# Tuning a minibinder against a DUF2170 family protein

The target is a DUF2170 family protein from Pseudolysobacter antarcticus: MSHPWNTESLNDALIAHIAETGEALQVHLLRGAEPVIEVICPEQGGLALHMTSSGVRIFVSTVLCHADSVTDRNAFNDACLRLNPINPLSNIGLQSTPSGDLYTVFGELSARSPLISIVEEIHVLAHNALQATDALRSYIH

The starting design is a 66-residue minibinder: SKAKKAWKRAEKLTEKLKKKYIKKGVKPEDMSGFLQPRENDTVTLYFRAGDKVHVFKVSDNKIVEQ

Predicted starting complex, target first:
């Protein structure tokens, strides 16, 4: 029976996978009361992703831009929504912070996902984030 | 608000730490800062330099390394 990943066991599994395969990823555990995995994707401009697992669901995300950098929020939001159906394994969302809103690219997987599926999610999400930045550049200042 | 002040304080700390570690010879691509808002109007800053991670609990009026 597959064992669900928590953040620490997922971090350990990713480190072991990279050591075994030589895959181009850098993984760091950000220790704390609620630990977070930082994944650096050298093949995707060194983009940083952040991952956690609740034991039920794995959440992975990266920041696209701060909402204050967008001049036409209605047009931008429409563009983001149109991109979502064609972005495999990830979506653009809006996340509140105390200093304002962030547009993020995020994805979710079952905590019982095979490691290879989680590695695929990492690569696809990083790629989609860069593609979204390029596609949406004219809205971002 | 207290949460907004804490967030800005964490951003300033991140920049200060980046400058500190650049002077110590750490490359910019080998460091990062990650902010998590918390309940009670505080922010957790995870600052990484190379393989070393520093964790700070930041409020509107103080910074405590964990």
């Amino acid at each position: 029976m597959s064992h669900p990943w928590n953040t620490e066991s997922l971090n350990d599994a990713l480190i072991a996978h990279i050591a075994e395969t030589g895959e181009a990823l850098q993984v760091h555990l950000l220790r704390g009361a609620e630990p977070v995995i930082e994944v650096i994707c050298p093949e995707q401009g060194g983009l940083a992703l952040h991952m956690t697992s609740s034991g039920v669901r794995i959440f992975v995300s990266t920041v696209l831009c701060h909402a204050d950098s967008v001049t036409d929020r209605n047009a931008f939001n429409d563009a983001c929504l149109r991109l979502n159906p064609i972005n495999p394994l990830s979506n653009i969302g809006l996340q509140s912070t105390p200093s304002g809103d962030l547009y993020t690219v995020f994805g979710e997987l079952s905590a019982r996902s095979p490691l290879i599926s989680i590695v695929e999610e990492i690569h696809v999400l990083a790629h989609n984030a860069l593609q979204a930045t390029d596609a949406l550049r004219s809205y971002i200042h | 608000s207290k949460a907004k002040k804490a967030w800005k304080r964490a951003e300033k700390l991140t920049e200060k730490l980046k400058k500190k570690y650049i002077k110590k010879g750490v490359k910019p691509e080998d460091m990062s800062g990650f902010l998590q808002p918390r309940e009670n109007d505080t922010v957790t800053l995870y600052f990484r330099a190379g393989d070393k991670v520093h964790v700070f609990k930041v409020s509107d009026n103080k910074i405590v390394e964990q």

The site on the target combines strand residues (His28, Leu29, Leu30, Val36, Glu38, His50 and Gln95 to Thr97) with loop residues (Arg31 to Glu34, Pro98 and Ser99). The binder lays three strands over the region around Leu30, while its first helix meets the stretch from Thr97 to Ser99.

All structures here are computed, and every outcome reflects a predicted interface score rather than a measured affinity. Each step modifies the working design, meaning the best one so far, and is compared with it.

## Step 1: p.Trp7Thr + p.Arg48Pro

The binder's Trp7, in the first helix, lies against the target's Thr97, Pro98 and Ser99 and hydrogen-bonds to that serine. Its Arg48, in the second strand, rests on target His28 and forms a salt bridge with target Glu38.

With threonine and proline in their places, the variant ranks far lower and is dropped. The model cannot place it reliably, so there are no new contacts to read. Threonine has little of the indole's surface, and proline both removes a charge and fits poorly in a strand. Either change could be responsible.

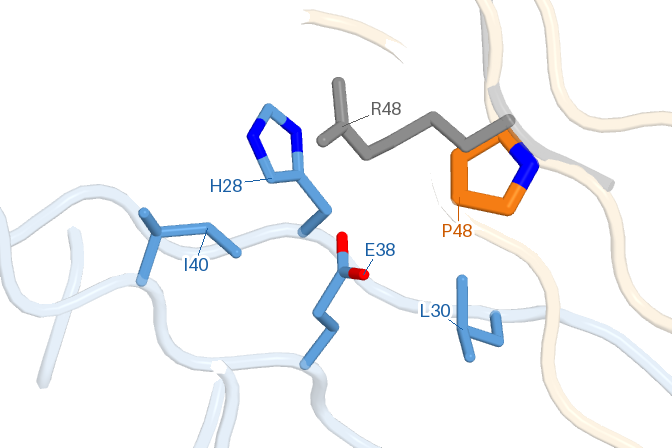
The p.Arg48Pro change, with the variant laid onto the earlier pose near target His28, Leu30, Glu38 and Ile40; the old side chain is gray, the new one orange and the target's residues blue. These views use one predicted model apiece and draw its polar contacts as dashes; only those that persist from model to model count as bonds in the text.

## Step 2: p.Lys4Met + p.Tyr46Trp

Lys4, in the binder's helix, only grazes target Pro98. Tyr46, in its second strand, sits against target Leu30 and Arg31 and hydrogen-bonds to the backbone of target Glu34.

The pair brings a large predicted loss, and the starting design stays. Again no dependable binding arrangement emerges. I suspect the tryptophan, which is bulkier than tyrosine and lacks its hydroxyl, but the methionine's share cannot be separated out.

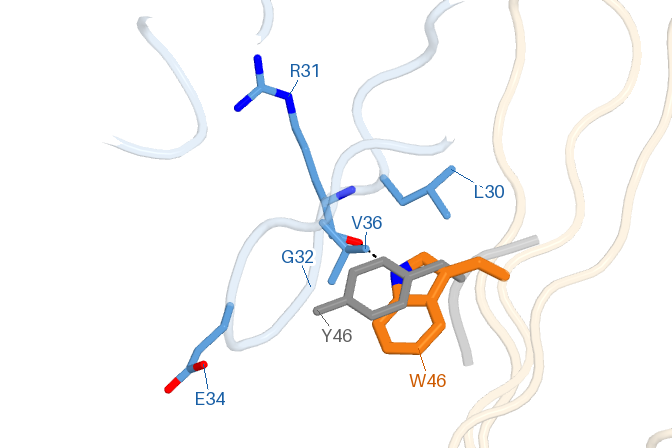
The p.Tyr46Trp change beside target Leu30, Arg31, Gly32, Glu34 and Val36.

## Step 3: p.Val53Thr

Val53, in the binder's third strand, leans on target Leu30. Threonine keeps the branched shape but swaps a methyl for a hydroxyl.

The variant ranks about level with the working design and is not adopted. Thr53 still touches Leu30, and binder Arg48 now reaches that leucine too. The similar shape probably preserves the fit, while a hydroxyl has nothing obvious to offer a leucine.

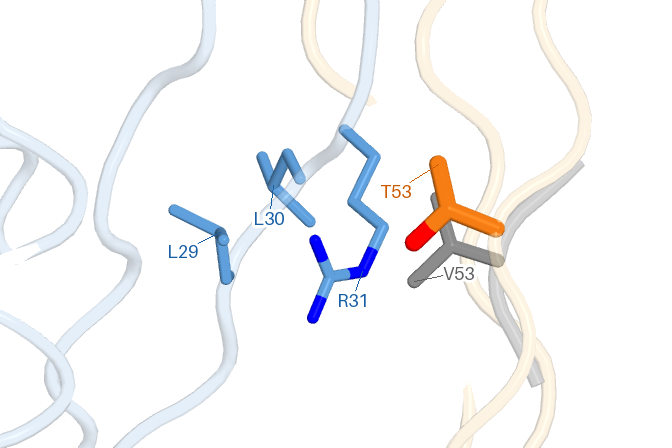
The p.Val53Thr change beside target Leu29, Leu30 and Arg31.

## Step 4: p.Glu39Ala

Glu39, in the binder's first strand, makes no persistent contact with the target. Alanine removes its charge and most of its length.

Predicted affinity increases, and Ala39 enters the working design. The alanine makes no lasting contact either, so contacts do not explain the gain. One possibility is electrostatic: the neighboring binder Arg38 pairs with target Glu34, and removing a nearby acid could favor that pairing.

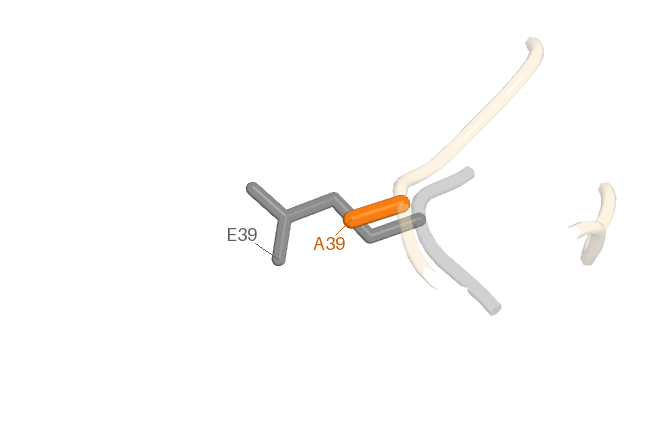
The p.Glu39Ala change, with no target residue close enough to be drawn.

## Step 5: p.Trp7Ala + p.Arg38Thr

Binder Trp7 covers the target's Thr97 to Ser99 stretch, and binder Arg38, in the first strand, makes the salt bridge to target Glu34. Both are replaced by much shorter side chains.

This combination is far inferior by the score and is discarded. The prediction yields no trustworthy pose, plausibly because an aromatic surface and a charge pair disappear together. As in step 1, Trp7 changes alongside another residue, so its own contribution remains uncertain.

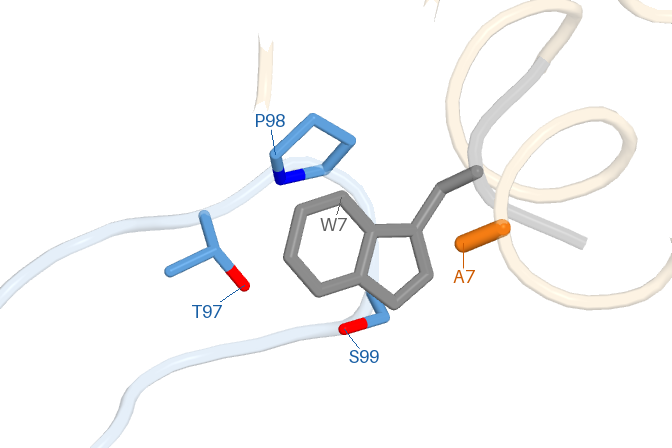
The p.Trp7Ala change beside target Thr97, Pro98 and Ser99.

## Step 6: p.Phe34Tyr

Phe34, in the binder's first strand, sets its ring against target Leu30, Val36 and His50. Tyrosine adds a hydroxyl at the tip of that ring.

The change is predicted to be harmless but no real improvement, so the working design keeps Phe34. Tyr34 touches the same target residues and shows no new hydrogen bond. The ring appears to do the work, with room to spare for the hydroxyl.

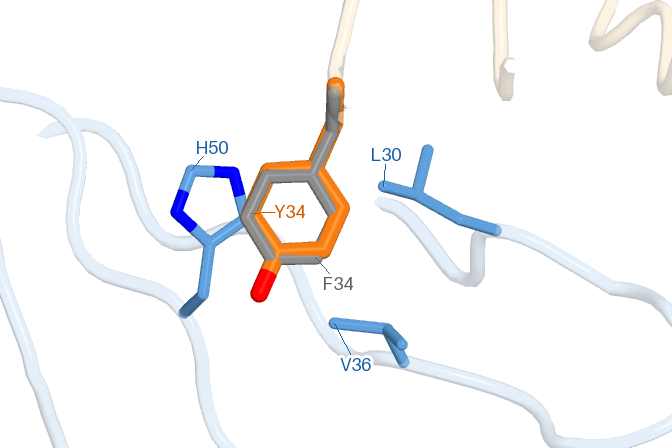
The p.Phe34Tyr change beside target Leu30, Val36 and His50.

## Step 7: p.Val53Thr

Binder Val53, still resting on target Leu30, again becomes threonine, now in a design carrying Ala39.

This time the variant ranks lower, and valine stays. Thr53 keeps the Leu30 contact, so the contacts do not account for the difference from step 3. Taken together, the two results suggest that a polar group against this leucine is at best tolerated.

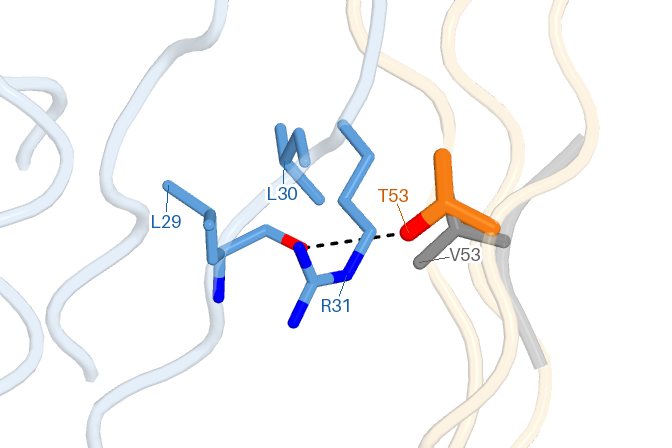
The p.Val53Thr change in the Ala39 design, beside target Leu29, Leu30 and Arg31.

## Step 8: p.Ser32Asn + p.Tyr46Met

Ser32, in the binder's first strand, hydrogen-bonds to target Glu38. In the current working design, binder Tyr46 lies on target Leu30 and Val36 and bonds to the backbone of target Glu34.

Predicted affinity decreases, and neither change is kept. Asn32 retains the bond to Glu38, while Met46 touches target Leu30, Gly32 and Val36 but loses the backbone bond. The surroundings also shift: binder Gln36 now bonds to the target's Glu34 backbone, binder Lys4 meets target Ser99 and binder Arg38 meets target Ala33, but binder Phe34 comes off Leu30.

The new contacts evidently do not compensate. Losing the tyrosine's ring and hydroxyl is a likely cause, although the asparagine may contribute.

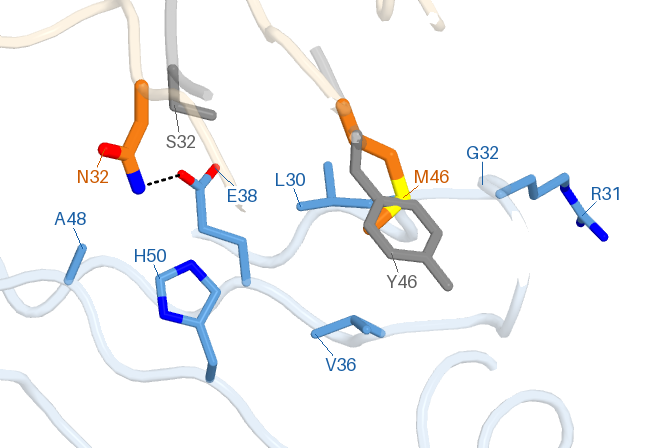
The p.Tyr46Met and p.Ser32Asn changes among target Leu30, Arg31, Gly32, Val36, Glu38, Ala48 and His50.

## Step 9: p.Lys57Gln

Lys57 sits in the binder's third strand without any sustained hold on the target. Glutamine keeps it polar but removes the positive charge.

The change is predicted to be harmful and is set aside. Gln57 does not engage the target either, leaving no direct explanation. The lysine may help through longer-range attraction to the site's acidic residues, or by supporting the binder's own sheet.

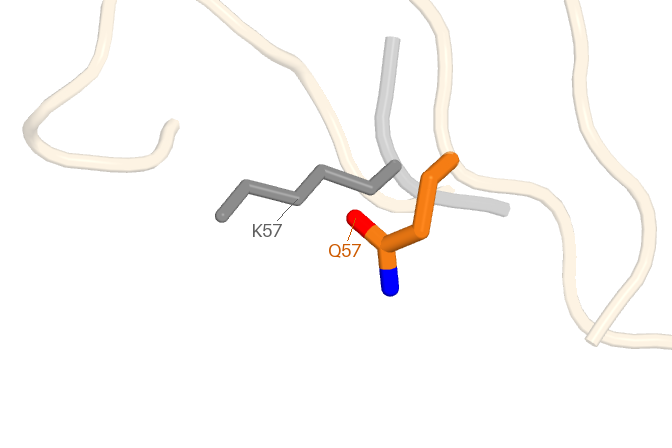
The p.Lys57Gln change, with no target residue near enough to show.

## Step 10: p.Phe34Tyr + p.Lys52Glu

Binder Phe34, on target Leu30, Val36 and His50, becomes tyrosine. At the same time Lys52, a third-strand binder residue with no regular target contact, reverses its charge.

The result is superior by the score, and both changes join Ala39 in the working design. Tyr34 keeps the ring's usual partners, and Glu52 makes no stable contact. Since the tyrosine alone made no real difference in step 6, the gain points to Glu52 or to the combination. The contacts offer no mechanism, though a changed charge balance on the binder's surface is conceivable.

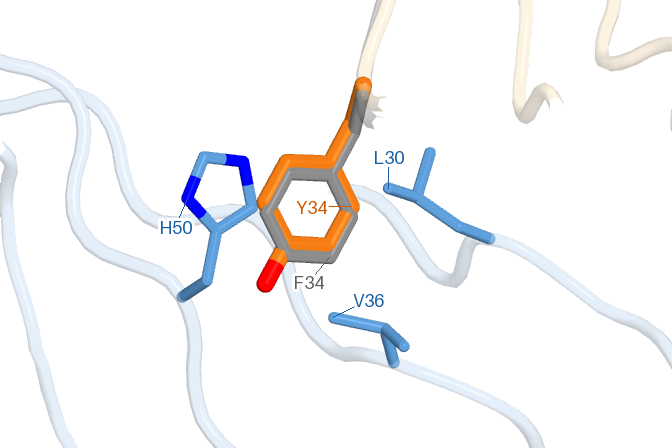
The p.Phe34Tyr change of this pair, beside target Leu30, Val36 and His50.

## Step 11: p.Lys57Gln

Binder Lys57, which still has no consistent partner on the target, becomes glutamine in the design carrying Tyr34 and Glu52.

The outcome is again a predicted loss, so the lysine remains. Gln57 forms no lasting contact, and a hydrogen bond from the backbone of binder Val53 to target Arg31 disappears. That hints at an indirect effect on how the third strand sits, although no such loss is seen in step 9.

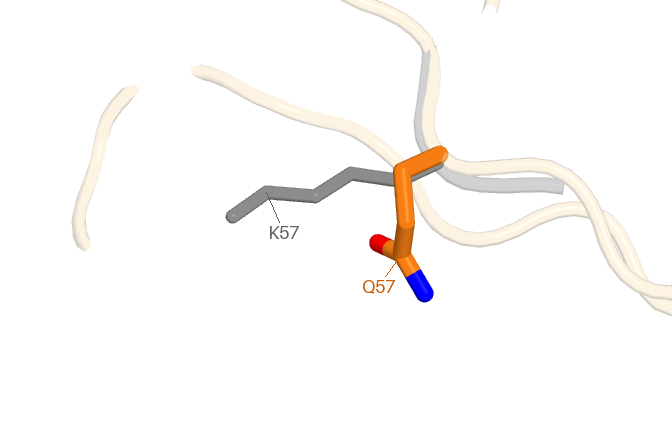
The p.Lys57Gln change in the Tyr34 and Glu52 design, with no target residue in drawing range.

## Step 12: p.Arg38Asn

Binder Arg38 lies along target Glu34 and forms a salt bridge with it. Asparagine is polar but shorter and uncharged.

The variant ranks lower and is not carried forward. Asn38 no longer holds on to the target, binder Tyr46 loses its contact with target Val36, and the backbone of binder Val53 loses its bond to target Arg31. The salt bridge probably helps seat the target's loop against the sheet, so that removing it loosens other contacts.

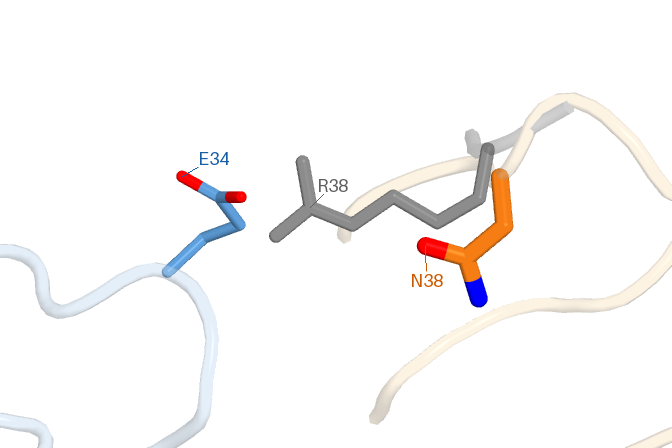
The p.Arg38Asn change beside target Glu34.

## Step 13: p.Val55Arg

Val55, in the binder's third strand, just brushes target Arg31. Arginine puts a long, positively charged side chain there.

Predicted affinity decreases sharply, and the change is rejected. The model no longer settles on a credible complex. A large cation next to the target's own arginine could cause both crowding and repulsion.

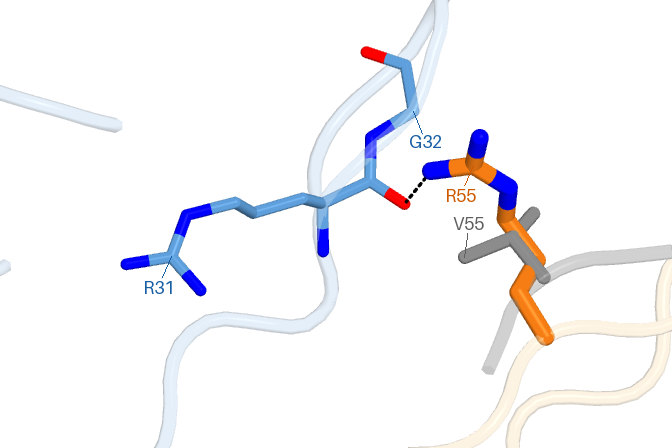
The p.Val55Arg change beside target Arg31 and Gly32.

## Step 14: p.Val55Thr

The same binder valine, with its marginal contact to target Arg31, now becomes threonine, which is similar in size and carries a hydroxyl.

This change is predicted to be helpful, and Thr55 joins the working design. It hydrogen-bonds to the backbone of target Arg31, apparently turning a glancing contact into a specific one without adding bulk. Compare position 53, where the same substitution faces a leucine side chain and brings no gain. Here the hydroxyl has a polar partner within reach.

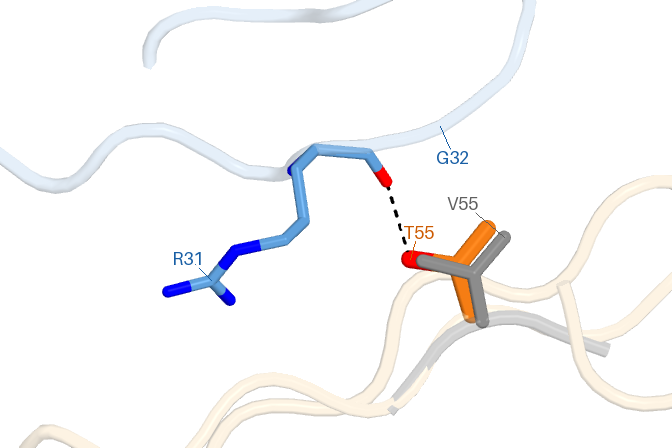
The p.Val55Thr change beside target Arg31 and Gly32.

## Step 15: p.Arg38Phe

Binder Arg38, which both lies against target Glu34 and pairs with its charge, is exchanged for a large, nonpolar ring.

A large predicted loss follows, and the arginine stays. Phe38 still touches Glu34 but cannot form the salt bridge, and binder Arg48 loses its contact with target Leu30. Alongside the asparagine result, this suggests that the position needs a positive charge, for which neither polarity nor bulk substitutes.

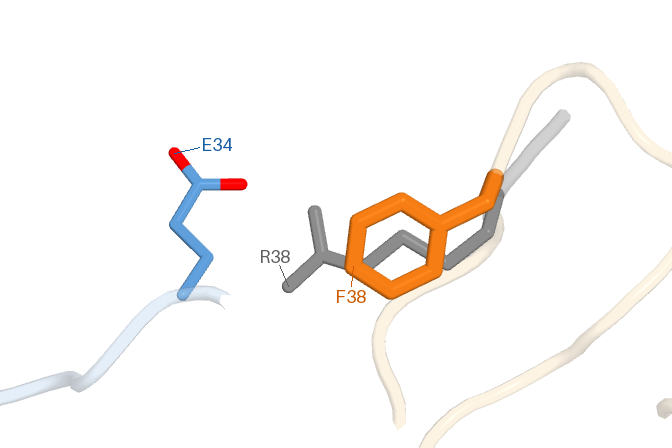
The p.Arg38Phe change beside target Glu34.

## Step 16: p.Tyr34Lys

Binder Tyr34 covers target Leu30, Val36 and His50. Lysine replaces its flat ring with a flexible, charged chain.

The variant ranks far lower, leaving the working design as it is. Lys34 touches only His50, having lost both Leu30 and Val36. Phenylalanine and tyrosine each serve here, so the likely requirement is a broad, nonpolar face over those aliphatic residues.

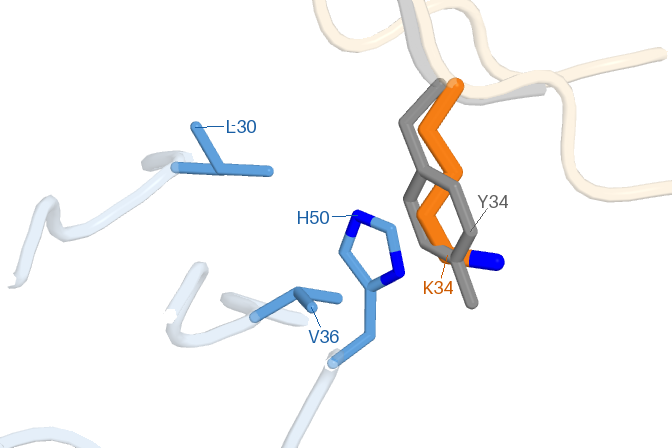
The p.Tyr34Lys change beside target Leu30, Val36 and His50.

## The final design: p.Phe34Tyr + p.Glu39Ala + p.Lys52Glu + p.Val55Thr

The best design overall comes from step 14. It ranks far higher than the start, and its interface is predicted with confidence.

Its sequence is: SKAKKAWKRAEKLTEKLKKKYIKKGVKPEDMSGYLQPRANDTVTLYFRAGDEVHTFKVSDNKIVEQ

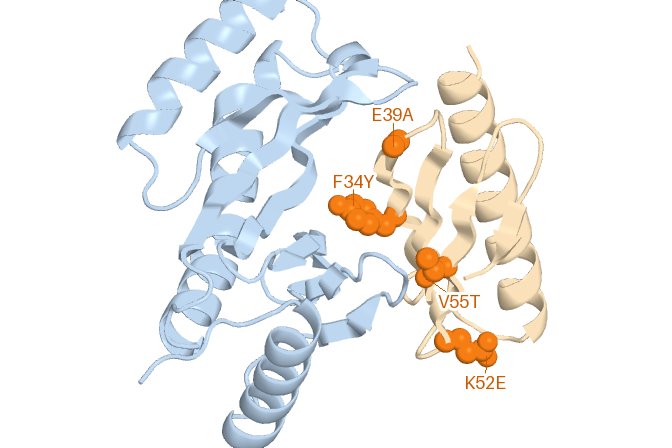
The whole final complex, with the target pale blue, the binder pale orange and the side chains that differ from the start as orange spheres.

## What this target wants from a binder

The predictions favor nonpolar cover for the target's Leu30 and Val36. Binder position 34 suits phenylalanine or tyrosine, and position 53 suits valine. Tyrosine at 46 adds a ring and a hydrogen bond to the target's Glu34 backbone, although its replacements are tested only in pairs.

Around that patch, they favor matched polar partners: binder Arg38 for target Glu34, and a small hydroxyl-bearing residue, Thr55, for the backbone of target Arg31. Binder Ser32 and Arg48 engage target Glu38, while binder Trp7, with Ala3 and Pro37, holds the stretch around target Pro98. These contacts persist in the final model, but no step isolates their value. Away from direct contact, the predictions prefer Ala39 and Lys57, and Glu52 in the company of Tyr34, for reasons that remain unclear.

They argue against lysine at binder position 34, arginine at 55 and loss of the positive charge at 38. Shrinking Trp7 or putting proline in the second strand also looks risky, on the weaker evidence of paired changes.